A leucine on a loop of the target sat at the heart of this site, with side chains from two helices of a 63-residue minibinder gathered around it. The target was the replicative DNA helicase from Rickettsieae, possibly just one domain of it. Every structure and change in binding you will meet here was computed, and nothing was measured.

Here is the target: MEKDLAKIAPSNIQAEQMILGAILINNRALYNINEFLLPEHFYEPLHGKIYKSINLIISKGISATVISLKNMLGNEPSFDEIGGVDYLAKLTTLALSIVNVNEYGKIVYDLALRRYLIEIGEKIVTNAYSSTLADTAISQIETAESQLYDLGANGIIY

And here is the starting binder: MKEELRQEMRRIYDRDARGSPLGEEILDQFERQMDATDDPEEQEAIYERHAAAMQQLIDVLNQ

Backbone model:
Amino acid sequence: MEKDLAKIAPSNIQAEQMILGAILINNRALYNINEFLLPEHFYEPLHGKIYKSINLIISKGISATVISLKNMLGNEPSFDEIGGVDYLAKLTTLALSIVNVNEYGKIVYDLALRRYLIEIGEKIVTNAYSSTLADTAISQIETAESQLYDLGANGIIY
Amino acid sequence: MKEELRQEMRRIYDRDARGSPLGEEILDQFERQMDATDDPEEQEAIYERHAAAMQQLIDVLNQ
């Protein structure tokens, strides 16, 4: 291919930021997405950790705020590297015009499923090239079917 | 009223967030969104979102 541009995994960091900021402004926004969106669906690992912490804080009956998140995330080096509480405060300013957290949640979910599909496809190709007597084509087909089924049923693969 | 909400937001900023670049950004966004609507229910919702964001910034500044 004349252009040797690296493929970029499907992701939308701004959508992830909008979700997190919207929940910090109004914690009730979590309930628009928590039935389908998991921490593993975030492309940025720190965003996944923030989302997981928000769910935990709210499940305890505590308000998820910049301060309560700081208390939960204070030992995470990646939190300090991105700016700590200043980053969280910035997220709230990005989400001031957002009105529909559900739409952003669906975007992040769909992109996460696309990343899993890419992963499954790469495994199918890799396994087909590196077959051994113990790893038959039928076995490879069964593995791929199982992975696609899990993705469709659970929104993640194990 | 619209003007009462504007005065309250400016009072909060002047009292507790003056000089913060994020505080100025929140205030600027608030004014633009308030200017875009004459619906009192929208104005109240705009105020509540921006006041929540301003309060979180204030909590950071006071830690």
């Amino acid at each position: 291919m004349e252009k040797d541009l690296a493929k970029i995994a499907p992701s939308n960091i701004q959508a992830e930021q909008m979700i997190l900021g919207a929940i910090l402004i109004n914690n009730r926004a979590l309930y628009n997405i928590n039935e389908f969106l998991l921490p593993e669906h975030f492309y940025e690992p720190l965003h996944g950790k923030i989302y997981k912490s928000i769910n935990l804080i709210i499940s305890k009956g505590i308000s998820a705020t910049v301060i309560s998140l700081k208390n939960m995330l204070g030992n995470e080096p990646s939190f300090d590297e991105i700016g700590g509480v200043d980053y969280l405060a910035k997220l709230t300013t990005l989400a001031l015009s957002i009105v529909n957290v559900n739409e952003y949640g669906k975007i992040v979910y769909d992109l996460a499923l696309r990343r899993y599909l890419i992963e499954i496809g790469e495994k199918i190709v890799t396994n087909a090239y590196s077959s051994t007597l113990a790893d038959t084509a039928i076995s490879q087909i069964e593995t791929a079917e199982s992975q696609l089924y899990d993705l469709g049923a659970n929104g993640i693969i194990y | 009223m619209k003007e009462e909400l504007r005065q309250e937001m400016r009072r909060i900023y002047d009292r507790d967030a003056r000089g913060s670049p994020l505080g100025e950004e929140i205030l600027d966004q608030f004014e633009r969104q308030m200017d875009a609507t004459d619906d009192p229910e929208e104005q109240e919702a705009i105020y509540e979102r921006h006041a929540a964001a301003m309060q979180q910034l204030i909590d950071v500044l006071n830690q």

That leucine was the target's Leu96. The binder's second helix lay against it and against the target's helical residues Ala89, Lys90 and Thr93. The third helix ran from Leu96 past the target's Ile25 and Leu24 toward Val66 and Val85. Each trial made substitutions in the best design so far, which I will call the parent.

We began with A52S, in the binder's third helix, where alanine only grazed the target's Ile25. Computed binding went up. The serine packed against Ile25 and hydrogen-bonded to its backbone, so a small hydroxyl had probably found a polar partner that a methyl group could not use. This design became the parent.

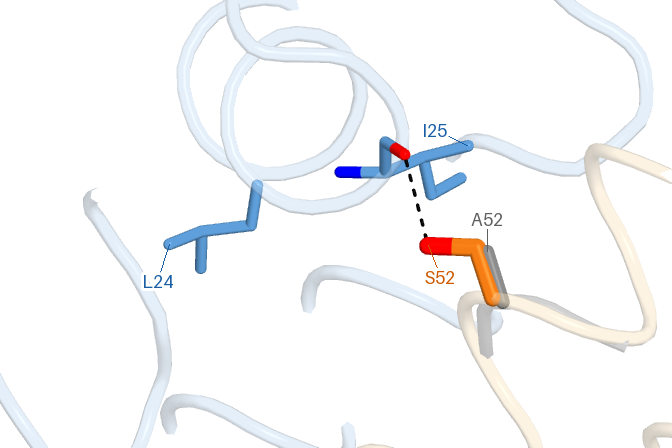
A52S beside the target's Leu24 and Ile25, with the old side chain in gray, the new one in orange and target residues in blue. Dashes in these pictures mark polar contacts in a single prediction; the text follows the consensus of the predictions, so the two can differ.

Trial 2 was R11A/Q63L. Arg11, in the first helix, had no steady target contact, while Gln63, at the binder's tip, touched the target's Ile67 and hydrogen-bonded to Lys70. The pair was a better predicted binder, and both substitutions were kept. Leu63 traded the hydrogen bond for packing against Ile67, Lys70 and Val85, and Ala11 stayed clear of the target. Nonpolar contact at the tip is a plausible reason, although neither change was tested alone.

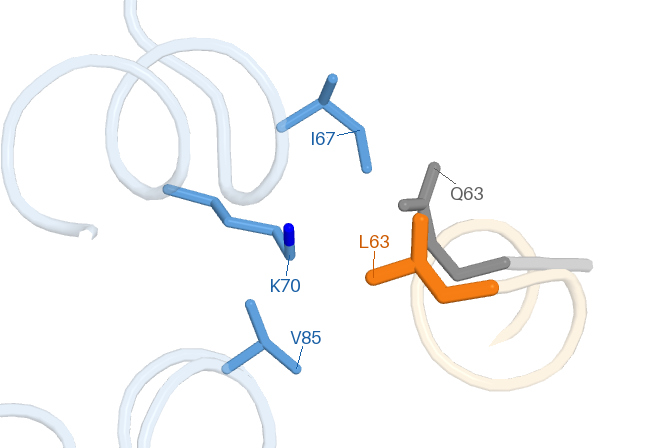
Q63L with the target's Ile67, Lys70 and Val85.

Next came A53K/Q56K, both in the third helix. Ala53 rested on the target's Leu96, and Gln56 packed against Thr65 and Val66 while hydrogen-bonding to the backbones of Leu24 and Val66. The variant ranked far lower, and the parent stayed. No reliable binding arrangement emerged, so I can only suggest that long, charged side chains were hard to fit against this largely nonpolar surface.

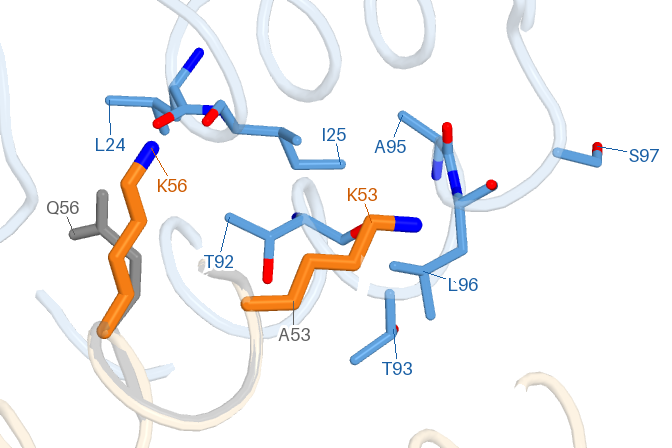
A53K/Q56K laid onto the earlier design's pose, near the target's Leu24, Ile25, Thr92, Thr93 and Leu96.

In trial 4, R49L replaced a third-helix arginine that lay on the target's Ile25 and hydrogen-bonded to the backbone of Leu96. The modelled interaction got weaker, and the change was dropped. Leucine kept the packing but had no way to make the bond, which suggests that the arginine's polar tip was useful.

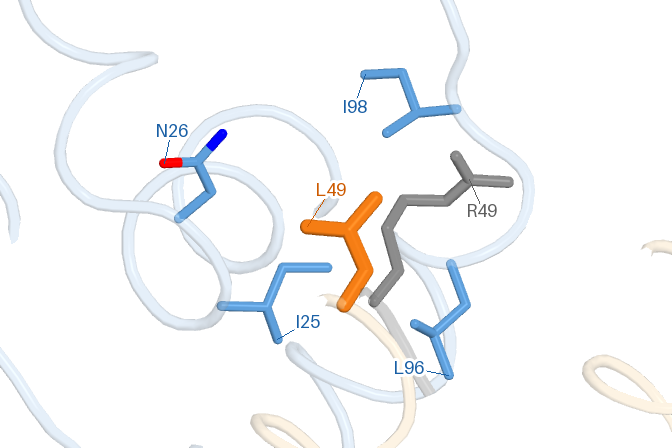
R49L among the target's Ile25, Asn26, Leu96 and Ile98.

Trial 5 combined L22V/Q56E. Leu22, in the second helix, covered the target's Ala89, Lys90 and Thr93, and Gln56 had its bonds to the Leu24 and Val66 backbones. Computed binding went down, so neither was retained. The shorter valine merely brushed Thr93, while glutamate kept the Val66 bond and lost the one to Leu24. Either loss could have mattered, and new packing of the binder's Glu25 on Thr93 did not compensate.

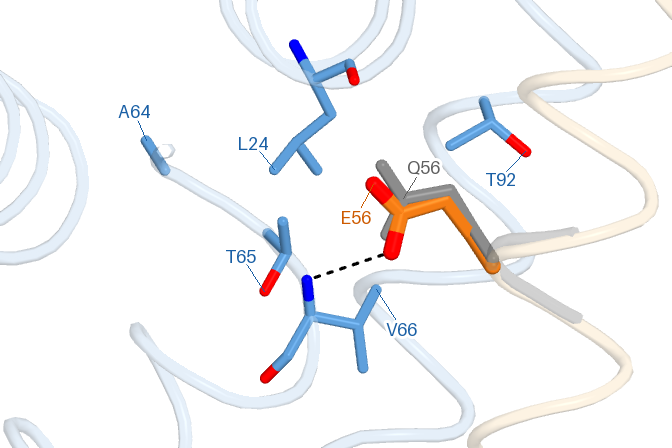
Q56E with the target's Leu24, Ala64, Thr65, Val66 and Thr92.

Then we had I26L/Q56R. The binder's Ile26, in the second helix, sat against the target's Thr93 and Leu96, and Gln56 still bridged Leu24 and Val66. This was a much poorer predicted binder and was set aside. The model could not place it with confidence. As with lysine, a long positive side chain at 56 may have been the difficulty, but the reshaped residue at 26 could have contributed.

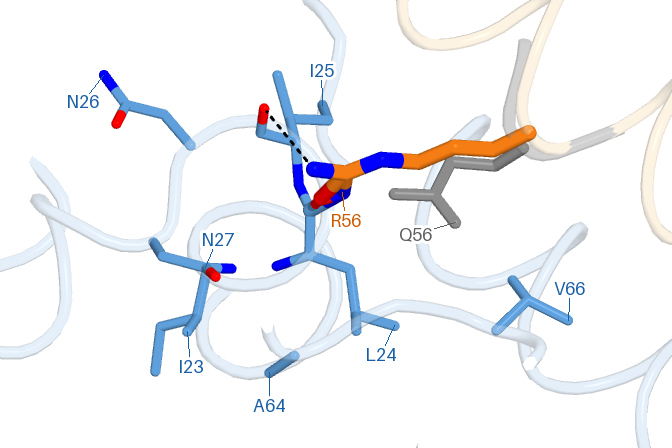
Q56R near the target's Ile23, Leu24, Ile25, Ala64 and Val66.

Trial 7 was Q56F alone, removing the glutamine that touched the target's Thr65 and bonded to the Leu24 and Val66 backbones. The modelled interaction got stronger, giving us a new parent. The ring nestled among the target's Leu24, Val66, Leu88, Ala89 and Thr92. The binder's Asp59 and Leu63 shifted from Ile67 to Val66, and its Val60 picked up Asp86. Filling a hydrophobic pocket was apparently worth more than the glutamine's hydrogen bonds.

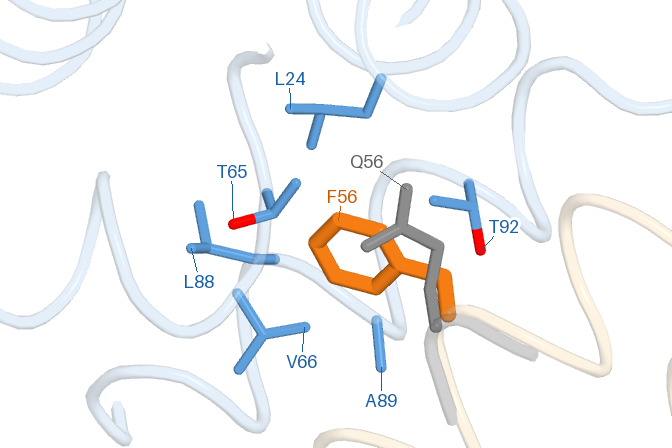
Q56F with the target's Leu24, Thr65, Val66, Leu88, Ala89 and Thr92.

With E25M we returned to the second helix. The binder's Glu25 had formed a salt bridge with the target's Lys90 at the start, but in this parent it only skimmed Thr93. The substitution was predicted to be deleterious and was not kept. Methionine made equally little contact, while the binder's Gln29 and Ser52 lost their bonds to the Thr93 and Ile25 backbones. The local contacts did not explain those losses.

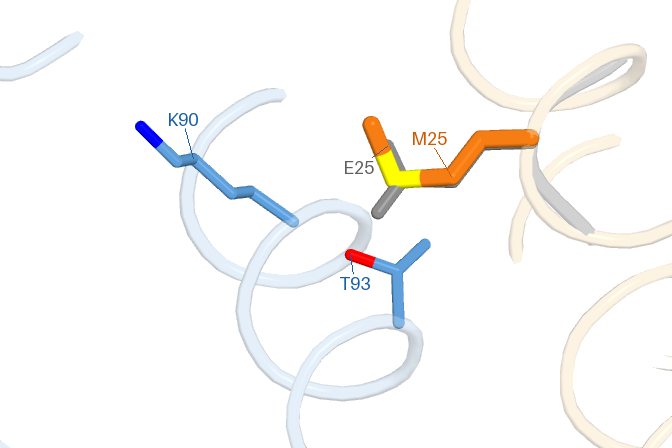
E25M beside the target's Lys90 and Thr93.

Trial 9, E42F, changed a third-helix glutamate that had no lasting contact with the target. It was predicted to be neutral, and the parent stood. Phenylalanine found no steady partner either, presumably because the position lay outside the interface.

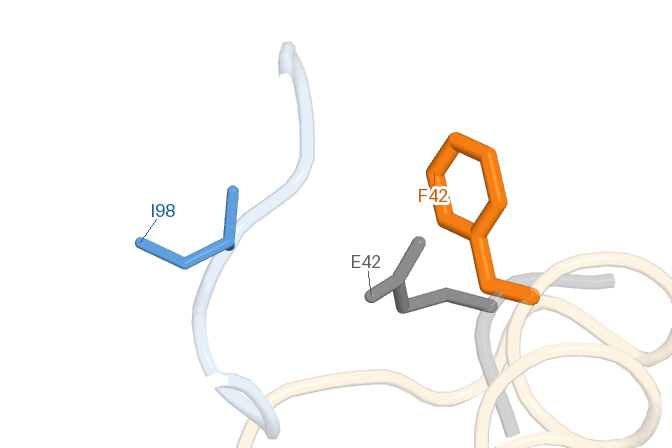
E42F shown with the target's Ile98.

Trial 10 took two neighbours together, E25Y/I26R. Glu25 lightly touched the target's Thr93, and Ile26 packed on Thr93 and Leu96. Computed binding went down sharply, and both were discarded. Tyrosine now lay on Thr93 and Leu96, and arginine bonded to the Thr92 backbone. But the backbone bonds made by the binder's Gln29 and Ser52 disappeared, as did His50's contact with Leu96. The larger side chains seem to have gained their contacts by disturbing the surrounding fit.

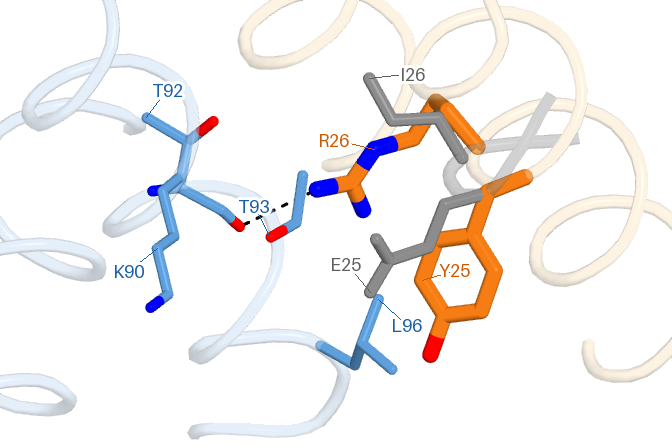
E25Y/I26R with the target's Lys90, Thr92, Thr93 and Leu96.

In S52T/F56N, the outgoing serine had bonded to the target's Ile25 backbone, and the phenylalanine had filled the pocket between Leu24 and Leu88. The design ranked much lower and went no further. Threonine touched Ile25 without the bond. Asparagine packed on Val66 and bonded to its backbone, but left the rest of the pocket vacant. Both features gained in earlier trials were thus missing, and I cannot divide the cost between them.

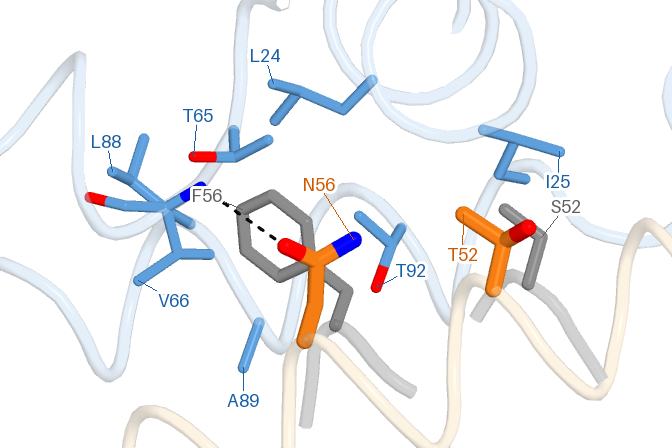
S52T/F56N among the target's Leu24, Ile25, Val66, Leu88, Ala89 and Thr92.

Trial 12 was D59N, at a third-helix aspartate leaning on the target's Val66. Computed binding stayed about level, so aspartate remained. The similarly shaped asparagine made the same contact, suggesting that the charge mattered little here.

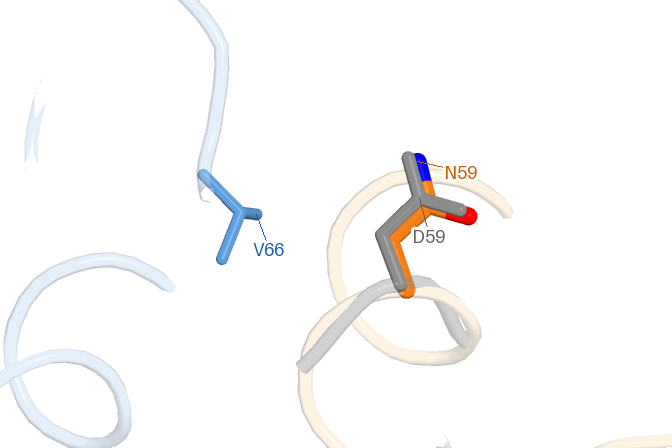
D59N next to the target's Val66.

Next was I26M/Q29T, both in the second helix. Ile26 contacted the target's Thr93 and Leu96, while Gln29 lay over Leu96 and bonded to the Thr93 backbone. This was a poorer predicted binder, and we kept the parent. Methionine preserved the packing, but threonine lost the bond and scarcely reached Leu96. The binder's Ser52 lost its bond too. Glutamine's reach may have been important, though the pair could not prove it.

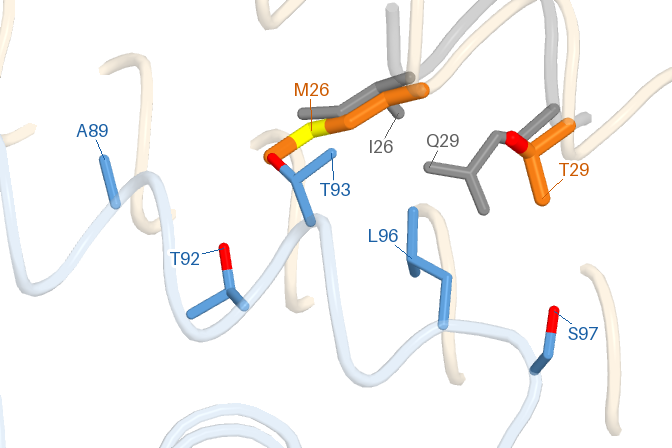
I26M/Q29T with the target's Ala89, Thr92, Thr93, Leu96 and Ser97.

Trial 14, F56Y, added a hydroxyl to the ring that sat among the target's Leu24, Val66, Leu88, Ala89 and Thr92. The modelled interaction got far weaker, so phenylalanine stayed. Tyrosine touched all those residues and Thr65 as well, yet the binder's Ser52 came away from Ile25 entirely. The pocket probably had neither room nor a polar partner for the hydroxyl, which may have displaced the helix.

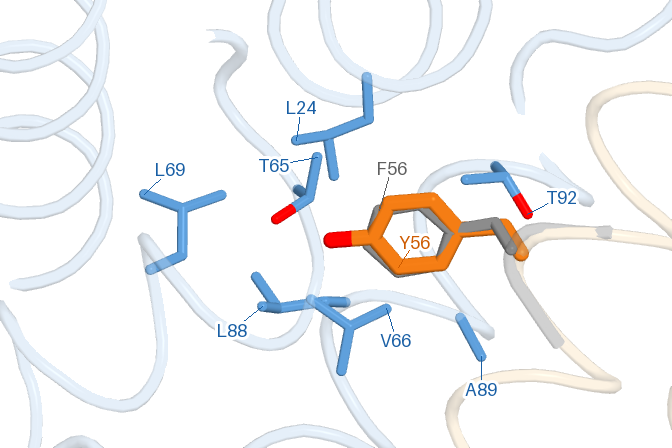
F56Y with the target's Leu24, Thr65, Val66, Leu69, Leu88, Ala89 and Thr92.

Then came E25S/H50F. Glu25 had only its light touch on the target's Thr93, and His50, in the third helix, packed against Leu96. The combination was predicted to be strongly deleterious and was dropped. Serine just grazed Leu96, and phenylalanine made no steady contact, although the binder's Ala53 and Val60 gained packing on Ile25 and Ala89. Losing the histidine's contact may have hurt, but it hardly explained so large a fall.

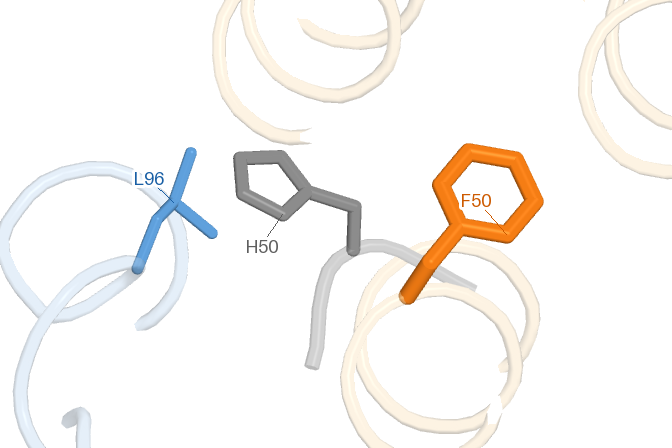
H50F beside the target's Leu96.

Trial 16 paired L22H/A53V. Leu22 lay across the target's Ala89, Lys90 and Thr93, and Ala53 was in faint contact with Ile25, Thr92 and Leu96. The variant ranked lower and was not carried forward. Histidine bonded to Asp86 but left Thr93, valine packed more fully on the alanine's neighbours, and the binder's Arg49 gained a bond to the Ala95 backbone. However, the binder's Ile26 lost Thr93 and its Ser52 lost Ile25. Extra bulk at 53 may have propped the surfaces apart, though the histidine could share the blame.

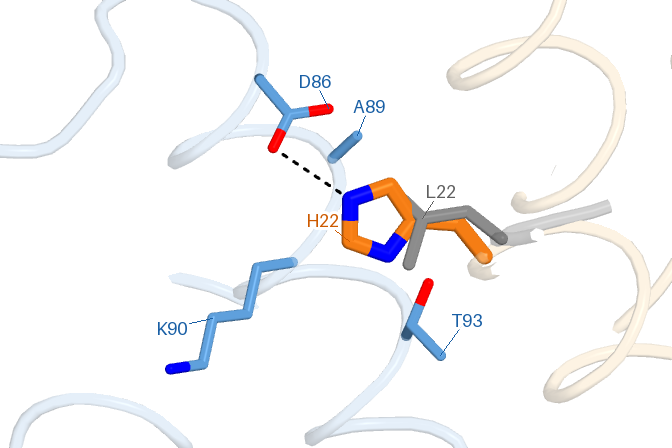
L22H with the target's Asp86, Ala89, Lys90 and Thr93.

In V60L, the original third-helix valine rested on the target's Val66, Val85 and Asp86. Computed binding went down, leaving the parent in place. Leucine had the same partners and the binder's Phe56 gained Thr65, but its Leu63 lost Val66 and Val85, and its Ile26 lost Leu96. The longer side chain likely crowded a spot that valine already filled.

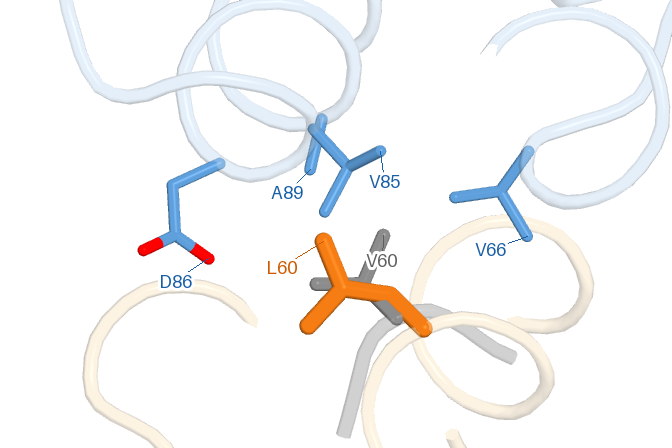
V60L against the target's Val66, Val85, Asp86 and Ala89.

Trial 18 was Q29S/F56M, replacing the glutamine that spanned the target's Thr93 and Leu96 and the ring in the pocket. It was a far poorer predicted binder, and neither change was adopted. Serine lost the Thr93 bond and hardly met Leu96. Methionine touched Leu24, Thr65, Val66 and Thr92 but missed Leu88 and Ala89, and the binder's Asp59 and Leu63 let go of Val66. Shorter reach at 29 and incomplete filling at 56 may both have counted.

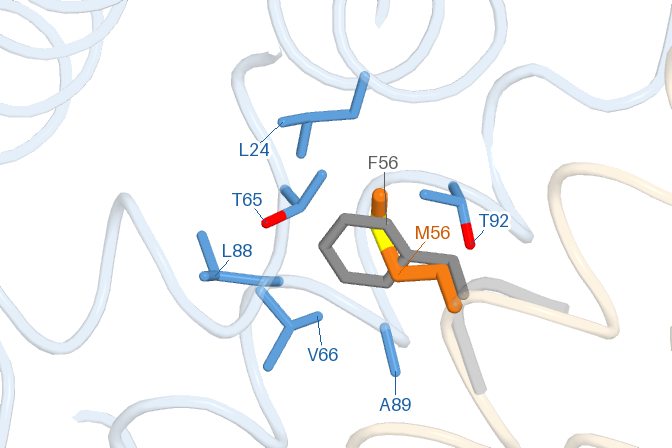
F56M with the target's Leu24, Thr65, Val66, Leu88, Ala89 and Thr92.

The best design overall was therefore the one from trial 7, carrying R11A/A52S/Q56F/Q63L. It ranked far higher than the start, and its interface was predicted with confidence.

Here is its sequence: MKEELRQEMRAIYDRDARGSPLGEEILDQFERQMDATDDPEEQEAIYERHASAMQFLIDVLNL

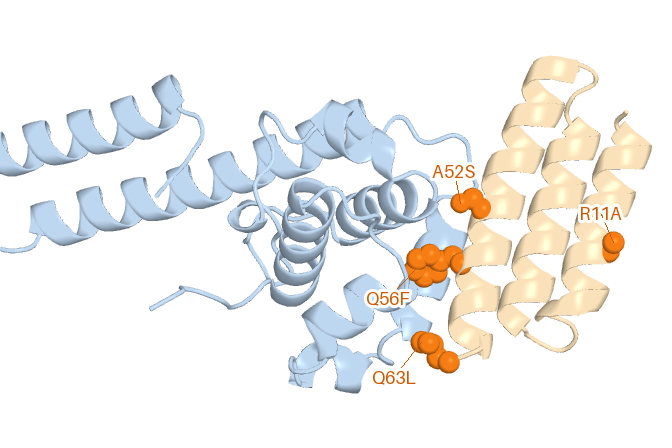
The whole final complex, with the target in pale blue, the binder in pale orange and side chains that differ from the start as orange spheres.

So what did this target want? The predictions favored phenylalanine at binder position 56, filling the pocket formed by the target's Leu24, Val66, Leu88, Ala89 and Thr92. Glutamine served less well there, and tyrosine much less well. Designs with charged residues, asparagine or methionine at 56 also ranked lower, though each carried a second substitution.

Around that ring, the preferred binder had closely fitted nonpolar side chains: a compact valine at 60 and leucine at 63 against the target's Val66 and Val85, leucine at 22 over Ala89 and Lys90, and isoleucine at 26 against Thr93 and Leu96. It also kept a small alanine at 53 and a histidine at 50 beside Leu96.

Its hydrogen bonds went to the target's backbone, from Ser52 to Ile25, from Gln29 to Thr93, and from Arg49 and Gln33 to Leu96. Single substitutions supported serine at 52 and arginine at 49, and favored glutamate over methionine at 25, while positions 42 and 59 tolerated the changes tried. The predictions argued against shortening the side chains that reached those backbones, and against adding bulk where the fit was already close, since a new contact often came at the cost of established ones elsewhere.